# A helical minibinder for a Ramlibacter DUF1311 protein

The target is a DUF1311 domain-containing protein from Ramlibacter, or possibly one domain of it: MSENRRTAAIALAFAFLPASGRGDGPADDLPVCCNVVVDSYRNYTRQALDRCRRSVRLRPHERVETDDSAKMRNCIAAGTRESRARLTPALRALRTRGARDALKHYHDIFETTLAGVEPTLEEPVAAYEQRQSSLRHSLAHAWTRFELEER

The starting binder has 66 residues: SIEEALEELKEAIDESDRESGGRGSRRQRRRNRRRLRRIKRKARSGEDPDSIRRAIAVVKEDLESA

Predicted starting complex, target first:
Amino acid sequence: MSENRRTAAIALAFAFLPASGRGDGPADDLPVCCNVVVDSYRNYTRQALDRCRRSVRLRPHERVETDDSAKMRNCIAAGTRESRARLTPALRALRTRGARDALKHYHDIFETTLAGVEPTLEEPVAAYEQRQSSLRHSLAHAWTRFELEER
Amino acid sequence: SIEEALEELKEAIDESDRESGGRGSRRQRRRNRRRLRRIKRKARSGEDPDSIRRAIAVVKEDLESA
Repeated sequence: MSENRRTAAIALAFAFLPASGRGDGPADDLPVCCNVVVDSYRNYTRQALDRCRRSVRLRPHERVETDDSAKMRNCIAAGTRESRARLTPALRALRTRGARDALKHYHDIFETTLAGVEPTLEEPVAAYEQRQSSLRHSLAHAWTRFELEER
Repeated sequence: SIEEALEELKEAIDESDRESGGRGSRRQRRRNRRRLRRIKRKARSGEDPDSIRRAIAVVKEDLESA
């Protein structure tokens, strides 16, 4: 998805976006893209979800299983700790309270989403997949809300 | 289409602006217009259509809760 901090998807590959963003006067019209520290934070949260999801097996049977529940819980705990550490400098890079509040909200949703990687007891595969879809939607929505803030 | 969704959003913002008044409403009107411009820029930059629709939905939700 995001490649690295320099290409927070579009930012550096389309450097002309920042330049064109000044065309209508207020800098707040610029695309929300070009902050390396914030992008690094977001990329970390996505990588942590992908990493911890690898412990989950979707079998042809009705319920979800995990290869190693302790390993998954350790992954979730580490992802929570490390994302919090990365959140602090990301918040300091933001200039408005609205942006900081929106990123904090994204982070709260992320912690819920990461914890949600762990299946509930006897959870059917269909239910687990629906719950993951809802969590991913909520996380994407929270990120979008942040992107619309004046940084 | 994205263009139809953006037009609907603009109309919703215009309606919200007509219903509001006072100094606090002026700040909110500016914010709504800023957000619309940001979404239009996302669309022009070739961002994924689902991302654009999600941004439209966020603004519509905020308008309805105001």

The site lies at the target's C-terminus, where a helix carrying A140, H141, T144, R145, E147 and L148 runs into a loop carrying E149, E150 and R151. Target D28 lies nearby. The binder's helix 3 rests against the target helix, while its arginine-rich helix 2 faces L148 and the surrounding acidic residues.

Every structure and binding effect described here is computed, and none is measured. Each candidate is compared with the parent sequence, meaning the best design up to that point.

## Helix 3 against the target helix

The first candidate carries V58I. In helix 3 of the binder, V58 packs against target H141, T144, R145 and L148. When introduced into this binder, V58I improves predicted binding, and it enters the parent sequence. I58 touches the same residues, so its extra carbon probably fills the space among them more completely while keeping valine's branch at the β-carbon.

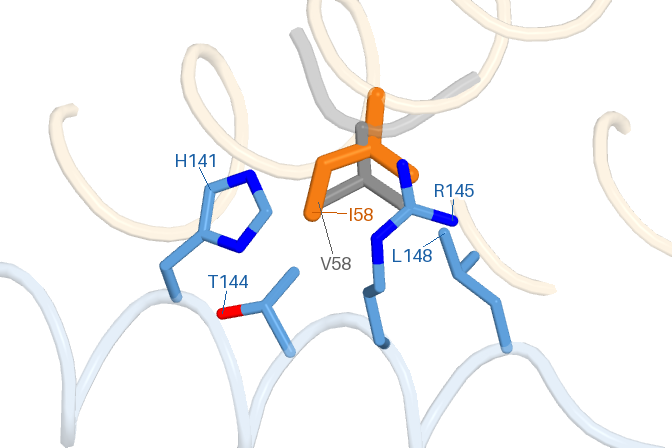
V58I with target H141, T144, R145 and L148, showing the old side chain in gray, the new one in orange and target residues in blue. Throughout, dashed lines are the polar contacts of just the one model drawn; the text follows the consensus of the predictions, so the two can differ.

One helical turn earlier comes A55N, at an alanine that packs against target L148. With A55N installed, the binder is predicted to prove far inferior. N55 touches T144 instead, and binder R38 leaves L148, although it gains backbone hydrogen bonds to E147 and E149 and binder V59 moves onto L148. A larger, polar side chain probably fits poorly beside the target's leucine. A55 stays.

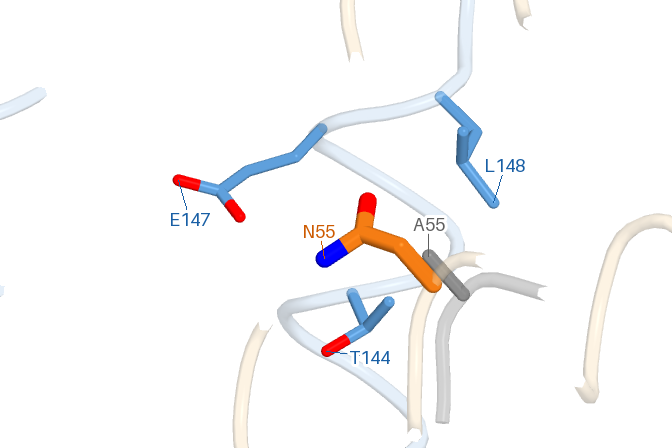
A55N with target T144, E147 and L148.

I58L returns to the isoleucine lying against target H141, T144, R145 and L148. If the binder undergoes I58L, its complex is expected to form far less readily. L58 keeps those partners, but binder R54 loses a hydrogen bond to T144, and binder E61 loses its salt bridge to R145. Leucine has the same atoms as isoleucine but branches farther from the backbone, so shape is the likely problem. I58 is retained.

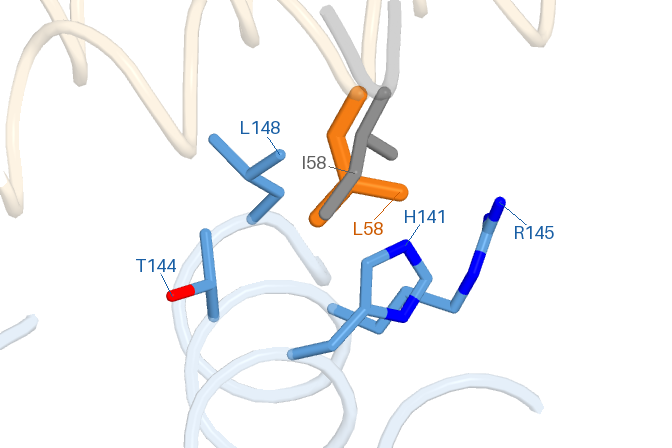
I58L with target H141, T144, R145 and L148.

## The charged rim

E47R reverses a charge in the binder loop between helices 2 and 3, where E47 sits near the similarly charged target E147. Against the parent sequence, E47R likely ties on predicted binding. The binder shifts on the target, and R47 finds no lasting partner. Removing an apparent repulsion brings no net benefit here, so E47 remains.

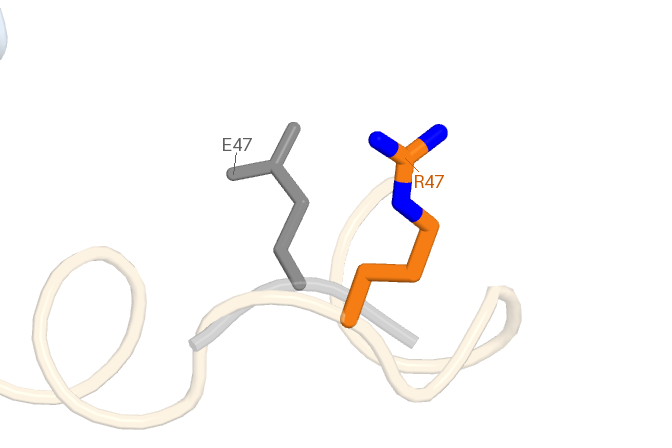
E47R, with no target residue close enough to be drawn.

In helix 2, R34H replaces an arginine that forms a salt bridge with target E150. This mutation has essentially no effect on predicted binding and is not adopted. H34 packs against E150, while the bridge from binder E61 to target R145 disappears. The new packing may compensate, or the original charge pair may contribute little.

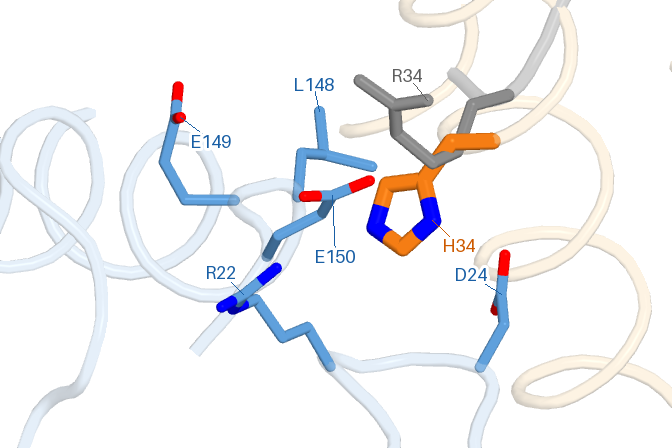
R34H with target R22, D24, L148, E149 and E150.

R34E puts a negative charge in place of the same arginine, the partner of target E150. With R34E installed, the binder is expected to be roughly equivalent. E34 makes no steady contact, but binder R38 now packs against E150 and hydrogen-bonds to the backbone of L148. Together, the two substitutions suggest that this salt bridge is dispensable, perhaps because a neighbor can cover the same ground. The parent sequence keeps R34.

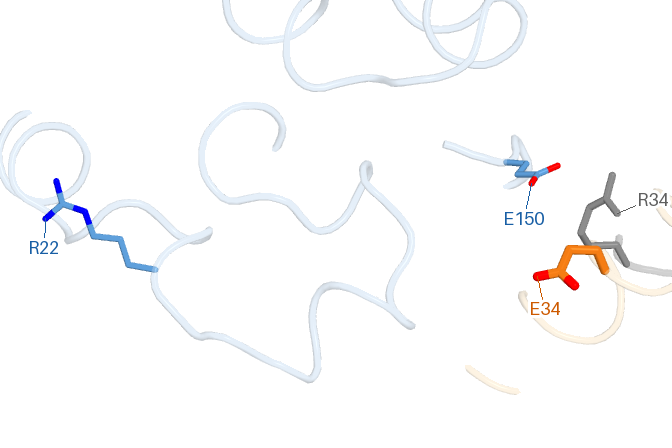
R34E with target R22 and E150.

Farther along helix 2, K42N changes the lysine that pairs with target E147. If the binder undergoes K42N, the complex is predicted to form less readily. N42 has no stable contact with the target, the binder shifts, and its R38 comes off L148. Asparagine is short and neutral, and probably lacks both the reach and the charge to hold E147. K42 stays.

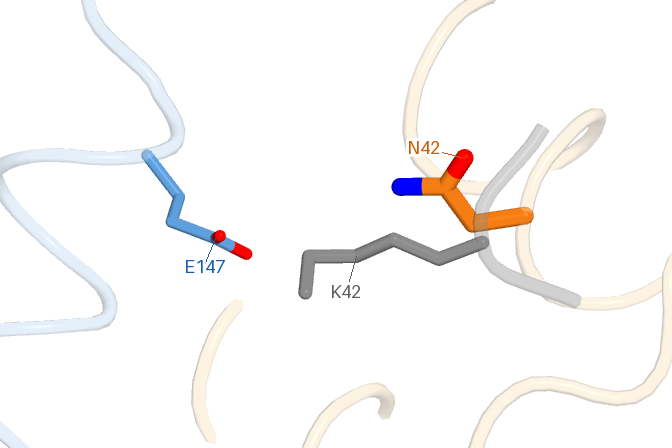
K42N with target E147.

Toward the other end of helix 2, R31W replaces an arginine that forms a salt bridge with target E149. Against the parent sequence, R31W likely loses on predicted binding by a wide margin, and it is dropped. W31 packs against L148, E149 and E150, while binder R38 loses its hold on L148. Touching more residues is not enough: a bulky neutral ring is probably a poor substitute for a positive charge beside an acidic loop.

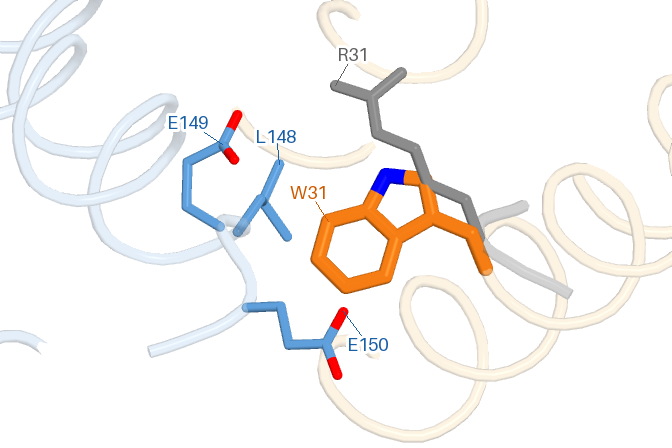
R31W with target L148, E149 and E150.

## Around target L148

V59I enlarges a helix 3 valine that only grazes target L148. When introduced into this binder, V59I impairs predicted binding. I59 does pack against L148, but the binder changes position and its R38 loses that contact. The added carbon that helps at position 58 seems to crowd the interface here, so V59 is kept.

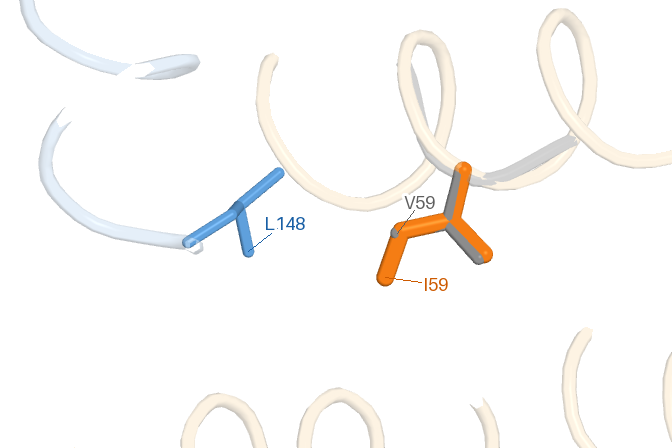
V59I with target L148.

From helix 2, binder I39 also packs against target L148, and the next candidate carries I39M. With this mutation installed, the binder is modelled as inferior. M39 fails to stay in contact with the target, and R38 again leaves L148, although V59 moves onto it. Flexible methionine probably offers a less well-defined surface than branched isoleucine. I39 remains.

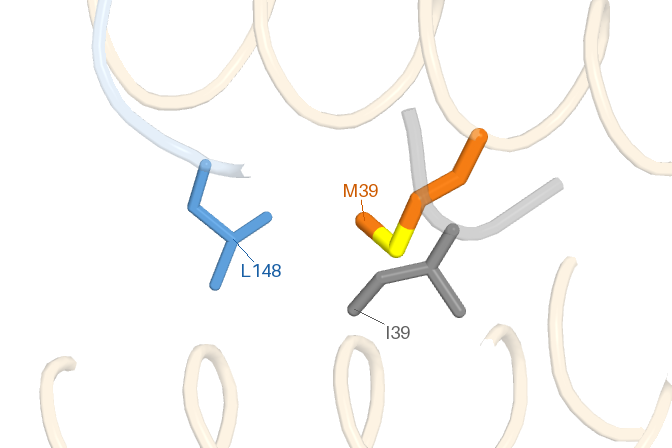
I39M with target L148.

## Helix 2 and the flanking charges

S45R sits at the end of helix 2, where the serine has no steady contact with the target. If the binder undergoes S45R, its complex is predicted to form more readily, and the mutation joins V58I in the parent sequence. R45 makes no steady contact either, though binder R34 gains a hydrogen bond to the backbone of target L148. The contacts do not clearly explain the gain. Longer-range attraction to the acidic site or a steadier helix might contribute.

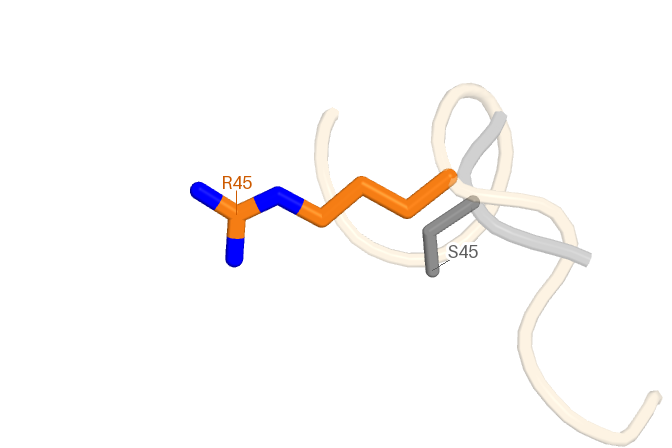
S45R, with no target residue close enough to be drawn.

R38K alters a helix 2 arginine that, in this parent sequence, packs against target L148 and hydrogen-bonds to the backbone of E147 and E149. Against that parent, R38K likely ties on predicted binding. K38 still packs against L148 and bonds to the backbone of E147, L148 and E150. Meanwhile, binder V59 gains contact with L148 and R34 leaves E150. Either basic residue seems able to lay its carbon chain on the leucine and offer its charged tip to backbone carbonyls. R38 is carried forward.

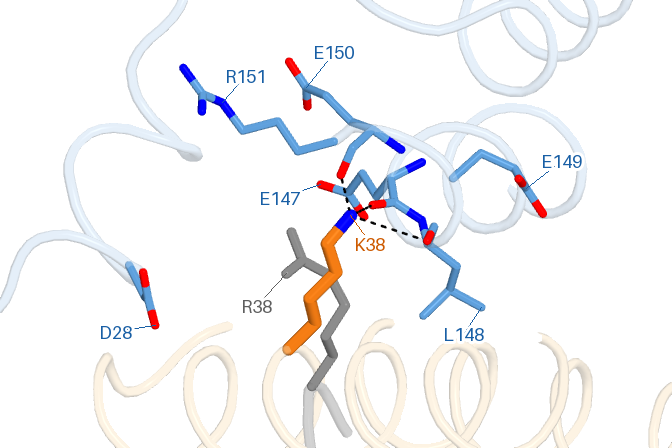
R38K with target D28 and E147 through R151.

R35M changes a helix 2 arginine that packs against target L148, pairs with E149 and lies near the positive R145. This mutation severely impairs predicted binding and is discarded. M35 keeps only the L148 contact. The binder shifts, bringing its R31 near R145 and pulling its R34 away from L148 and E150. Since packing survives at position 35, the lost charge is the likely cause, with the bridge to E149 apparently outweighing any repulsion from R145.

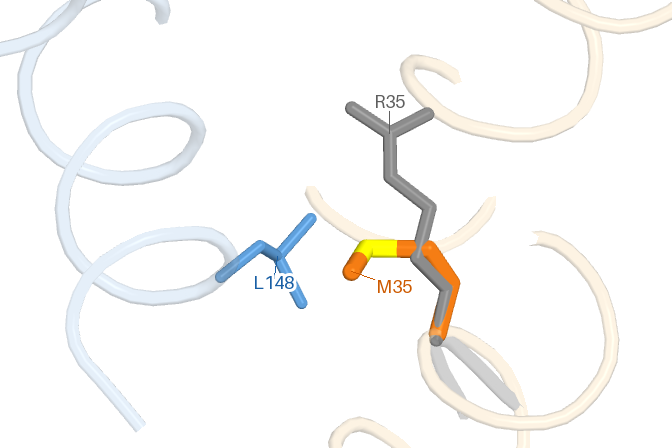
R35M with target L148, with the old binder laid onto the new pose.

E47R now appears on the parent sequence containing R45, again replacing the loop glutamate near target E147. With E47R installed, this binder is predicted to prove inferior. R47 still has no lasting partner, and binder R34 loses its hydrogen bond to the L148 backbone. The earlier tie suggests that context matters: R47 may now repel the nearby R45. E47 stays.

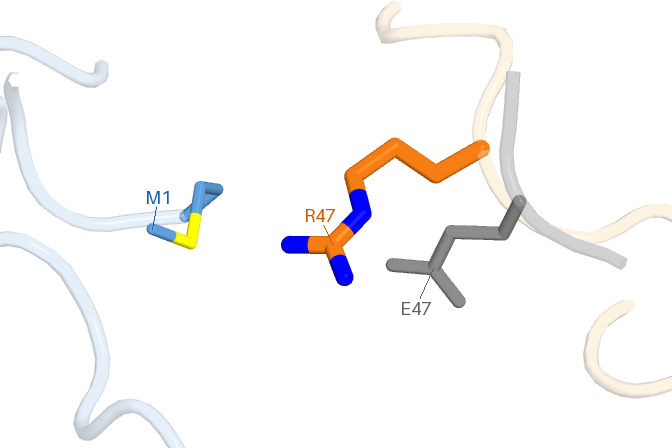
E47R with target M1.

K42M revisits the helix 2 lysine paired with target E147, this time with a long, neutral side chain. If the binder undergoes K42M, the complex is expected to form less readily. M42 makes no steady contact with the target. Both short asparagine and long methionine fall behind lysine, which points to positive charge as the useful feature. K42 is retained.

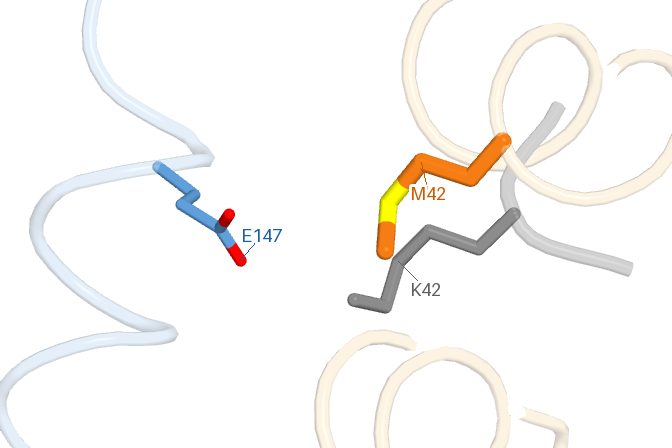
K42M with target E147.

On helix 3, D62N turns an acid into its amide at a position that forms a salt bridge with target R145. Against the parent sequence, D62N likely loses heavily on predicted binding and is not kept. N62 has no lasting contact, and the binder shifts, breaking the R31 bridge to target E149 and the R34 bond to target L148. Because the side chain barely changes in size, its charge probably anchors the binder's orientation.

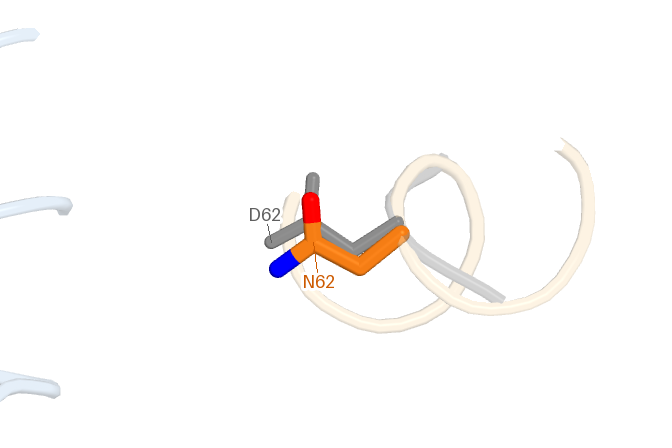
D62N, with the old binder laid onto the new pose and no target residue close enough to be drawn.

## What the target wants from a binder

The best design carries V58I and S45R. It is predicted to bind far better than the starting binder, and its interface is modelled with confidence.

Its sequence is: SIEEALEELKEAIDESDRESGGRGSRRQRRRNRRRLRRIKRKARRGEDPDSIRRAIAIVKEDLESA

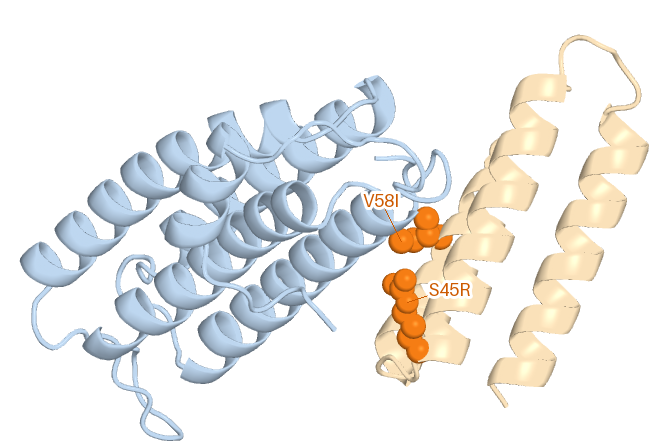
The whole final complex, with the target in pale blue, the binder in pale orange and the side chains that differ from the start as orange spheres.

The predictions favor a closely fitted nonpolar center around target L148. On the binder, that means isoleucine at 58 and 39, a small alanine at 55 and valine at 59. Position 38 suits a long basic residue, arginine or lysine, that can lie on L148 while bonding to the target backbone.

Around this center, the predictions favor complementary charges: binder R31 and R35 for target E149, K42 for E147, and D62 for R145. Arginine is also preferred over serine at 45, despite making no steady contact. Position 34 is permissive, accepting histidine or glutamate.

The changes to avoid, by these predictions, are neutralizing those paired charges, adding bulk at 55 or 59, and replacing I58 with leucine or I39 with methionine. Reversing the charge at 47 brings no predicted benefit and becomes a liability alongside R45.